# Redesigning a minibinder against a VapC45 PIN-like domain

The target was a VapC45 PIN-like domain-containing protein from Micrococcales, and the sequence used may be a single domain of it. The starting design was a 65-residue helical minibinder.

Target: MARGFAPVYFTDENALGLGKLLRRKGRDDVVYPGHESLPEVPLGTLDLDWMNVIGVRGYIVLTRDRRIRTRPAELLAYRENGIRSV

Starting design: SVKRAVREAAENLRDLGLLPKPSFEQLVFIATAVTLMELDTDDFDRSRRIGRRAIKAVLEEMANQ

In silico complex, binder last:
Amino acid sequence: MARGFAPVYFTDENALGLGKLLRRKGRDDVVYPGHESLPEVPLGTLDLDWMNVIGVRGYIVLTRDRRIRTRPAELLAYRENGIRSV
Amino acid sequence: SVKRAVREAAENLRDLGLLPKPSFEQLVFIATAVTLMELDTDDFDRSRRIGRRAIKAVLEEMANQ
Repeated sequence: MARGFAPVYFTDENALGLGKLLRRKGRDDVVYPGHESLPEVPLGTLDLDWMNVIGVRGYIVLTRDRRIRTRPAELLAYRENGIRSV
Repeated sequence: SVKRAVREAAENLRDLGLLPKPSFEQLVFIATAVTLMELDTDDFDRSRRIGRRAIKAVLEEMANQ
């Protein structure tokens, strides 16, 4: 069980390389699809399915997709699932 | 630009309450991740140096608003 209010970060499959790099640099608070700590989110998990899991867990999403501002449907899905993204 | 992307991340953290009272180290980490993504590079050490400089500047600007 995590101690205190330490956040966990999630990189989606489009940023898989970033997530793996961060873990290689010693960040054990970064997870991504296919990681052993996320058996519910294997590689290839559809956006709606992982958004539900990640939203419930309250992870901070690190995403390469700066185009969220230009994709209303994706922005809506983020909001409906409570996605906390930077 | 890297600085713009880092500012957007800092503003999201502040405005959405994503991290209560984040430490400077946490902000440098987030700025590093943002820099890696913005530059599309795997050069962690360089991106950390760039990101650290960017977040310092952003925080000073936000404090002077």

Nothing here was made or tested in a lab, so all structures and binding effects are predictions.

The binder's second helix lay across a largely hydrophobic face of the target. Its Phe29 sat among the target's Tyr9, Leu22 and Arg27, with Ile30 also against Tyr9. Further along, binder Leu36 met the target's Leu18 and Leu21, and binder Met37 reached the target's Leu18, Leu62, Thr63 and Arg64. In the following loop, Asp40 formed a salt bridge with target Arg64, and Phe44, in the third helix, rested on the target's Leu22 and Lys25.

On the other side, Leu13 in the binder's first helix touched target Val86. The loop after that helix placed Leu18 against target Arg84 and Leu19 against the target's Pro7 and Ile60. Each mutant was compared with the template, meaning the best design so far. Substitutions always refer to the binder.

1. F29W + A33V was predicted to bind worse. The tryptophan kept the phenylalanine's contacts with the target's Tyr9, Leu22 and Arg27 and extended to Val30. Val33, a turn along the helix, pressed on the target's Leu22 and Leu62, which alanine had only grazed. Meanwhile binder Met37 lost its contact with target Leu62. Two larger side chains so close together may have overfilled the space.

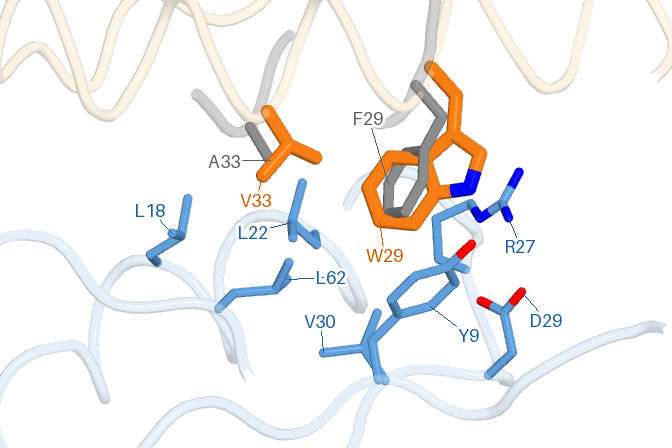
F29W + A33V near the target's Tyr9, Leu22, Val30 and Leu62, with old side chains in gray, new ones in orange and target residues in blue. The close-ups each come from a single predicted structure, whose polar contacts are dashed; the discussion ignores those that don't recur across predictions.

2. With L18Q + I30H, computed binding went down. Gln18, in the binder's first loop, left target Arg84 for Phe5. His30 stayed against target Tyr9, adding a hydrogen bond to it and a contact with Ile60. The whole binder shifted toward target Phe5, and its Leu13 and Leu19 came away from target Val86 and Pro7, respectively. The new hydrogen bond apparently did not make up for placing polar groups where two hydrophobic ones had been.

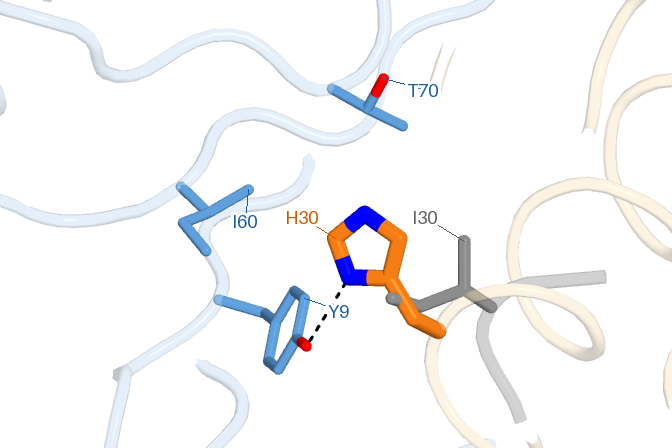
I30H beside the target's Tyr9 and Ile60.

3. F29Y + A33S + D40E was expected to reduce affinity. Tyr29 had the same target neighbors as phenylalanine, and Ser33 made as little contact as alanine, but each brought a hydroxyl into greasy surroundings. Glu40, one carbon longer than aspartate, no longer formed the salt bridge with target Arg64. The binder gained some contact with target Phe5 and Val86 while losing it at Pro7. The broken bridge and the added polarity were both plausible causes.

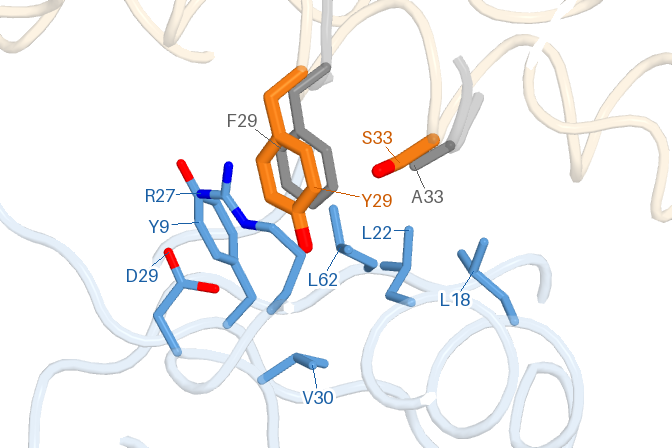
F29Y + A33S among the target's Tyr9, Leu18, Leu22, Arg27 and Leu62.

4. G17Q + L36E + D42M was predicted to be very harmful. The mutant could not be placed reliably on the target, so its contacts were unknown. In the template, the binder's loop residues Gly17 and Asp42 only brushed the target's Arg84 and Leu21, whereas Leu36 lay against the target's Leu18 and Leu21. A carboxylate on that leucine patch would shed water without finding a partner, making L36E the likeliest cause. Losing a flexible loop glycine could also have mattered.

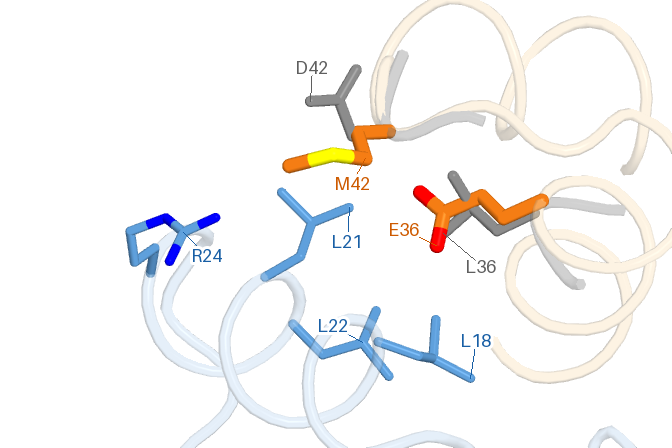
L36E + D42M laid onto the template's pose, near the target's Leu18, Leu21 and Arg24.

5. E38R + F44M left computed binding about the same. Glu38, in the binder's second helix, had no consistent partner, and the arginine replacing it came near the like charge of target Arg66. Met44 kept the contact with target Lys25 but lost the one with Leu22. Binder Met37 also gained a backbone hydrogen bond to target Arg64. These effects were either small or offset one another.

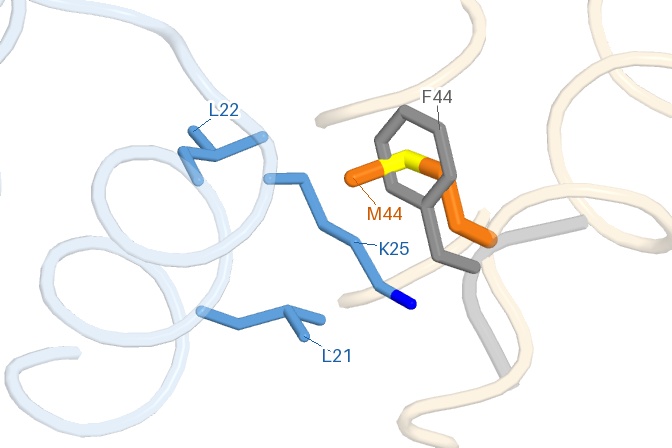
F44M next to the target's Leu21, Leu22 and Lys25.

6. Computed binding fell sharply with L18E + F29S. No dependable bound arrangement emerged. Serine was far too small and polar to fill the space that Phe29 had occupied among the target's Tyr9, Leu22 and Arg27. Glutamate might seem a good match for target Arg84, but the binder's leucine had made a nonpolar contact there, and much of an arginine side chain is hydrocarbon. Either substitution could have removed an important support.

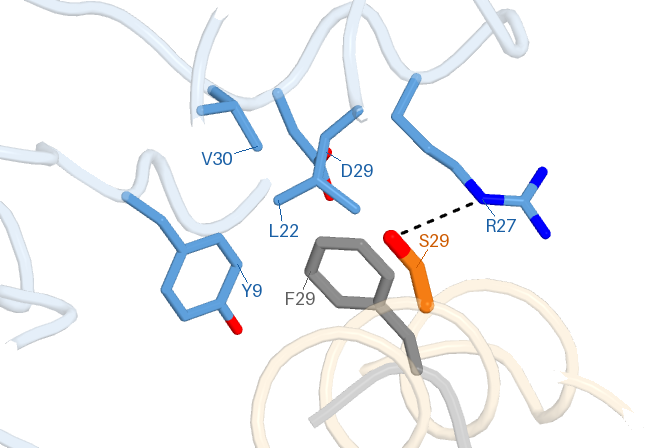
F29S with the target's Tyr9, Leu22, Arg27 and Val30.

7. L16F + L36A was predicted to diminish binding. At the end of the binder's first helix, Phe16 merely exchanged a glancing contact with target Ser85 for one with Arg79. Ala36 was too short to reach target Leu21 and only skimmed Leu18. New contacts appeared elsewhere, with the target's Phe5, Leu62 and Val86, but they seemingly could not compensate for uncovering the leucine patch.

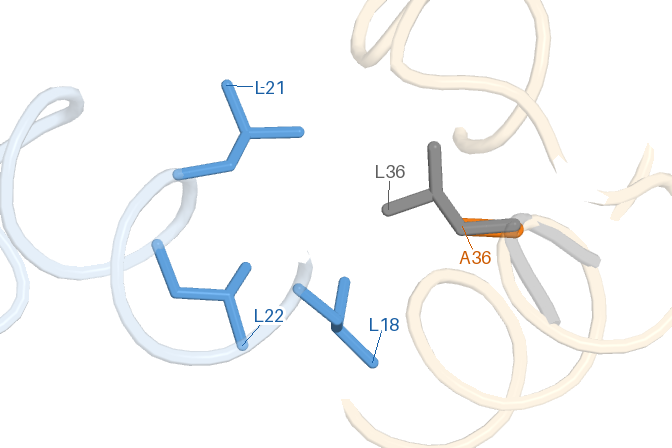
L36A facing the target's Leu18, Leu21 and Leu22.

8. E38P + D42S was predicted to bind much worse. The mutant had no credible position on the target, although neither original residue had made much contact. Proline lacks the backbone hydrogen that helical hydrogen bonding needs. At position 38 it may have distorted the end of the second helix, between the binder's Met37 and Asp40, which both engaged target Arg64.

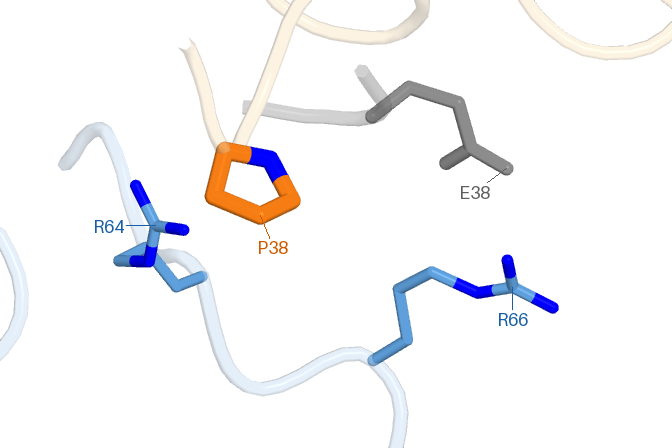
E38P laid onto the template's pose, near the target's Arg64 and Arg66.

9. For F29E + M37T + D40E, the expected result was a large drop in affinity. Where the mutant would sit was left uncertain. Glutamate put a charge into the hydrophobic site by target Tyr9 and Leu22, and threonine lacked the length that had let methionine span the target's Leu18, Leu62, Thr63 and Arg64. D40E had already cost the salt bridge in mutant 3. With all these sites altered at once, the loss could not be assigned to any one.

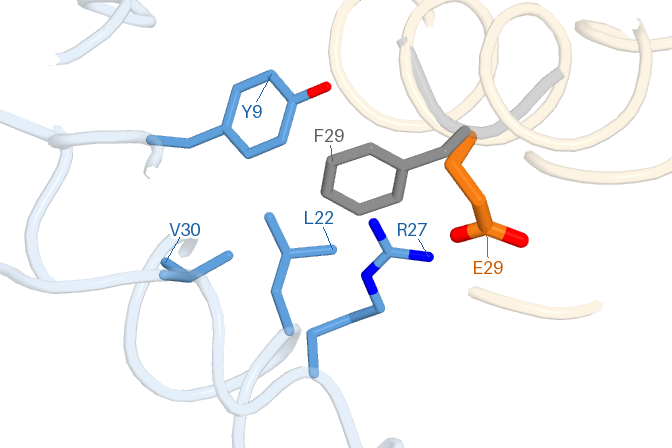
F29E laid onto the template's pose, among the target's Tyr9, Leu22, Arg27 and Val30.

10. L36M + E38F was predicted to be harmful. Met36 covered the target's Leu18 and Leu21 just as leucine had, and Phe38, like the glutamate before it, found no lasting partner. The contacts did not explain the result. An exposed aromatic ring in place of a soluble, helix-friendly residue was one possible liability.

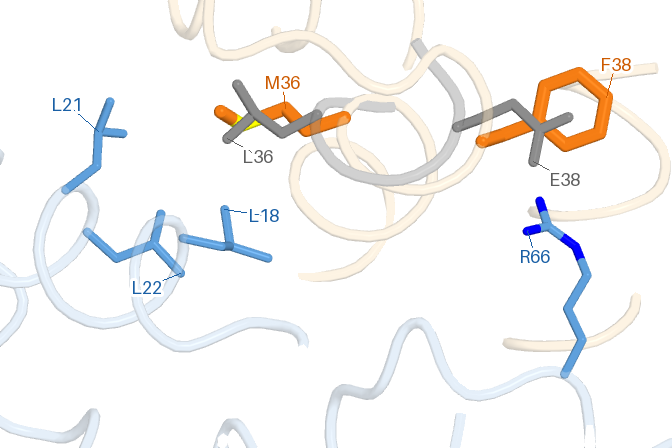
L36M + E38F with the target's Leu18, Leu21, Leu22 and Arg66.

11. A9V + L18V + D42S was predicted to be harmless, with no clear gain. Val9, in the binder's first helix, made fuller contact with target Val86 than alanine had. Val18 held on to target Arg84 and added Ile60, while Ser42 remained at the fringe of target Leu21. Binder Met37 slipped off target Leu62. A smaller hydrophobic residue thus seemed acceptable at position 18. Because D42S was tolerated here, proline became the stronger suspect in mutant 8.

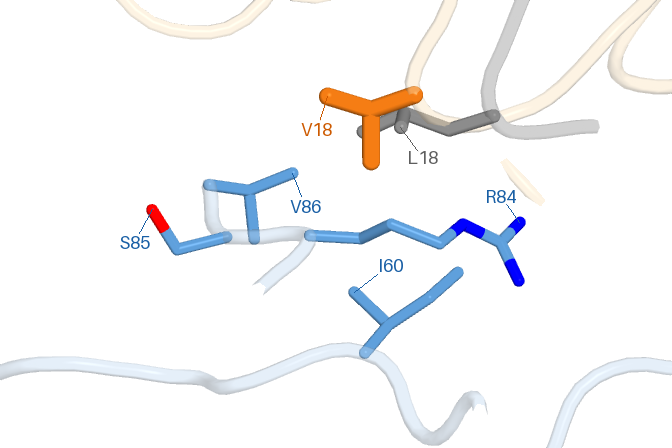
L18V near the target's Ile60, Arg84 and Val86.

12. L19M + F29W sent computed binding steeply down. Met19 kept the loop's contact with target Pro7 but lost Ile60. This time Trp29 moved off target Tyr9 and lay against Leu22, Lys25 and Arg27, while binder Phe44 lost its hold on target Leu22. Binder Arg4 also approached the like charge of target Arg66. Both tryptophan mutants had fared poorly, suggesting that the double ring was too large for this site, though it was never tried alone.

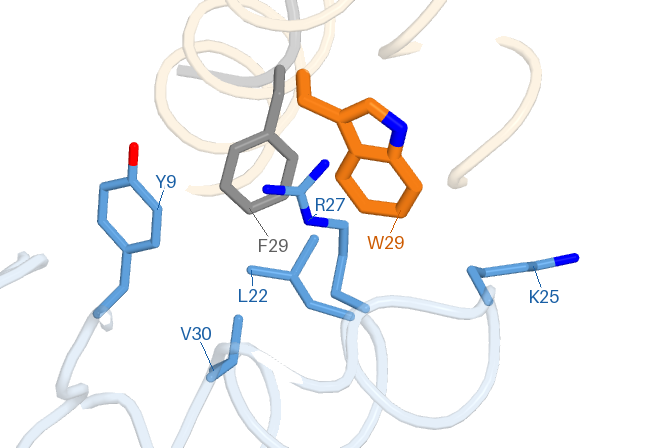
F29W among the target's Tyr9, Leu22, Lys25 and Arg27.

13. Computed binding hardly moved with L13Q + L16M + E38S. In the binder's first helix, Gln13 gave up leucine's contact with target Val86, and Met16 lost a faint one with Ser85. Ser38 had no regular partner, and binder Ile30 drifted off target Tyr9. These contacts apparently contributed little to this template, and position 38 again seemed able to do without its negative charge.

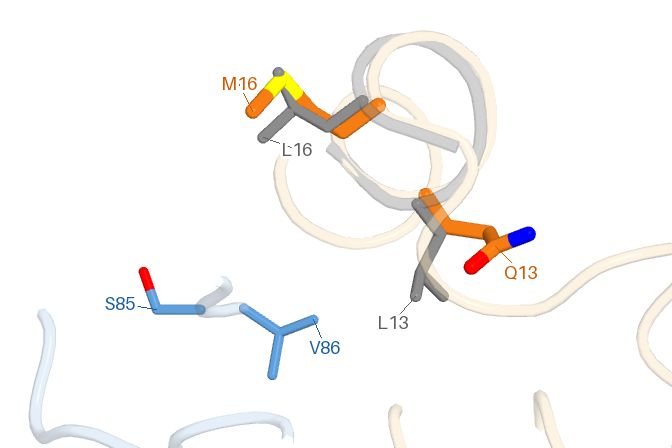
L13Q + L16M beside the target's Ser85 and Val86.

14. L19S + F29L was expected to leave affinity roughly unchanged. Ser19 let go of the target's Pro7 and Ile60, but binder Leu16 took up contact with Ile60. Leu29 reached the same target residues as phenylalanine: Tyr9, Leu22 and Arg27. Binder Glu25 gained a salt bridge with target Arg27 and Asn12 leaned on target Val86, while contacts with the target's Arg84 and Leu62 were lost. Position 29 therefore seemed to need a suitably sized hydrophobic group, not necessarily a ring.

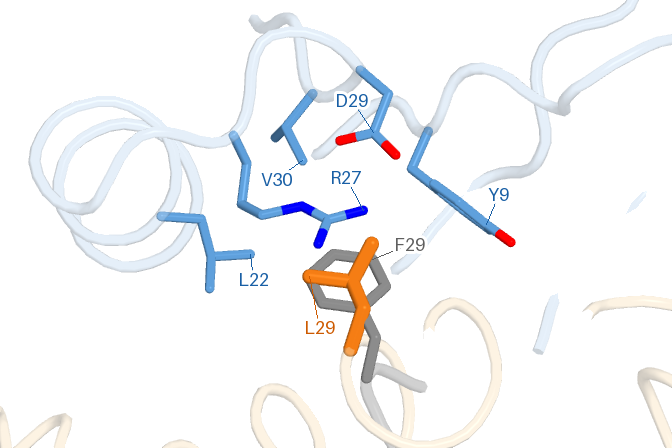
F29L among the target's Tyr9, Leu22, Arg27 and Val30.

15. F29Y + D42F + F44E was predicted to diminish binding greatly. No trustworthy complex was obtained. Glutamate at position 44 might have paired with target Lys25, but it removed the ring that had rested on that lysine and on target Leu22. Phe42 put a bulky hydrophobic group in place of a loop aspartate, and Tyr29 had already appeared in a poorer mutant. Any of these could have contributed.

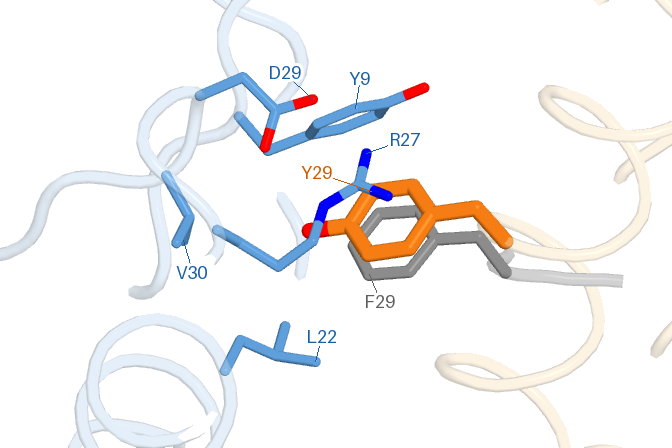
F29Y with the target's Tyr9, Leu22, Arg27 and Val30.

16. N12R + L36M was predicted to boost binding, and it became the template. Asn12, in the binder's first helix, had only brushed the target's Ser85 and Val86. The longer arginine lay against Val86, despite approaching the positive charge of target Arg69. Met36 again covered the target's Leu18 and Leu21. The binder's Lys21 and Pro22 settled against target Phe5 and its Asp42 against target Leu21, while Leu19 left target Pro7. Since L36M had also been part of the poorer mutant 10, the arginine was a tempting explanation, but neither substitution was tried alone.

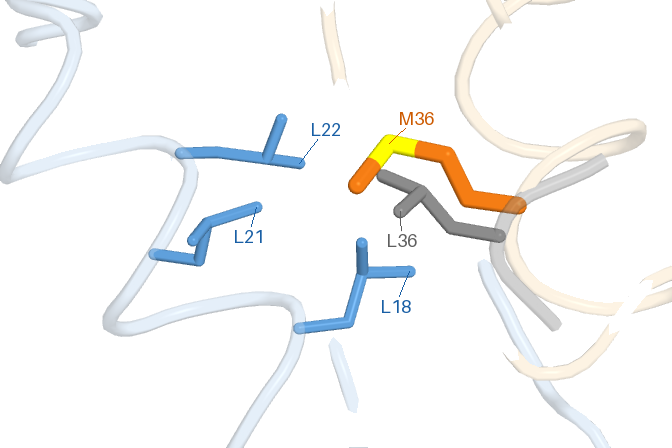
L36M against the target's Leu18, Leu21 and Leu22.

17. Added to this new template, L16Y + P22L + E25D was expected to enhance affinity, and all three were kept. Binder Leu16 had by now come to rest on target Arg84. Tyrosine preserved that contact, extended it to Ser85 and hydrogen-bonded to the Ser85 backbone, which the phenylalanine and methionine tried earlier could not do in the same way without a hydroxyl. In the binder's loop, Leu22 covered target Pro7 as well as the Phe5 that proline had touched. Asp25, like Glu25, had no stable partner. The binder's Ala9, Leu18 and Ala33 drew closer to the target's Val86, Ile60 and Leu62, respectively, while Arg12 left target Val86 and Glu38 lost a salt bridge with target Arg66. Tyr16 and Leu22 were plausible sources of the gain, though their shares could not be separated.

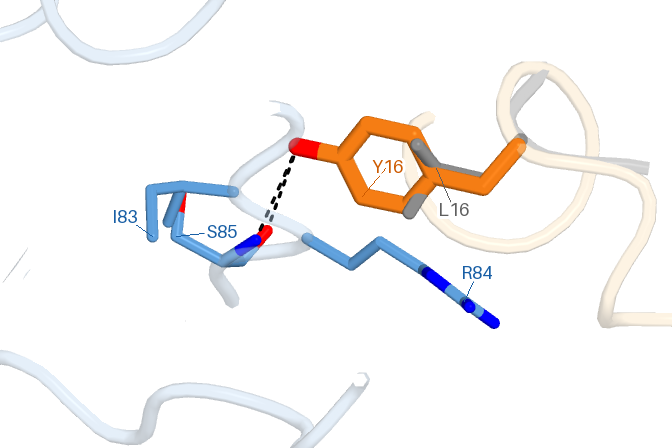
L16Y beside the target's Ile83, Arg84 and Ser85.

The best design overall was mutant 17, carrying N12R + L16Y + P22L + E25D + L36M. It was predicted to bind far better than the starting design, with a confidently modelled interface.

Final design: SVKRAVREAAERLRDYGLLPKLSFDQLVFIATAVTMMELDTDDFDRSRRIGRRAIKAVLEEMANQ

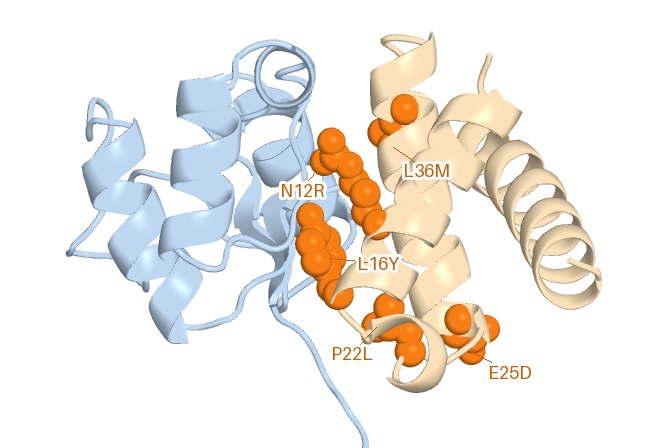
The whole final complex, with the target in pale blue, the binder in pale orange and the side chains that differ from the start as orange spheres.

For this target, the predictions favored a hydrophobic second helix at the center of the interface. Position 29 suited phenylalanine or leucine against the target's Tyr9, Leu22 and Arg27, and position 36 suited leucine or methionine over the target's Leu18 and Leu21. The best design also kept Ile30 on target Tyr9, a small Ala33 by target Leu62, and a long Met37 reaching from target Leu18 to Arg64. Beyond the helix, it retained Asp40 for the salt bridge with target Arg64 and Phe44 against target Leu22 and Lys25, where methionine was also tolerated.

The predicted gains came with wider coverage at the edge of this site. Binder Tyr16 offered a ring and a hydrogen bond to the target's Arg84 and Ser85, while leucines at binder positions 18 and 22 together covered the target's Phe5, Pro7, Ile60 and Arg84. In the final model, binder Arg12 hydrogen-bonded to target Ser85, Glu8 paired with target Arg69, and Gln26 hydrogen-bonded to the backbone of target Phe5.

The predictions argued against tryptophan or polar groups at position 29, alanine or glutamate at 36, polar replacements at 18 and 30, proline or phenylalanine at 38, and glutamate at 40 or 44. Each was seen only alongside other substitutions, so these remained inferences. Although the target's face is lined with arginine and lysine, every mutant that traded a hydrophobic contact for an acidic side chain was predicted to bind far worse.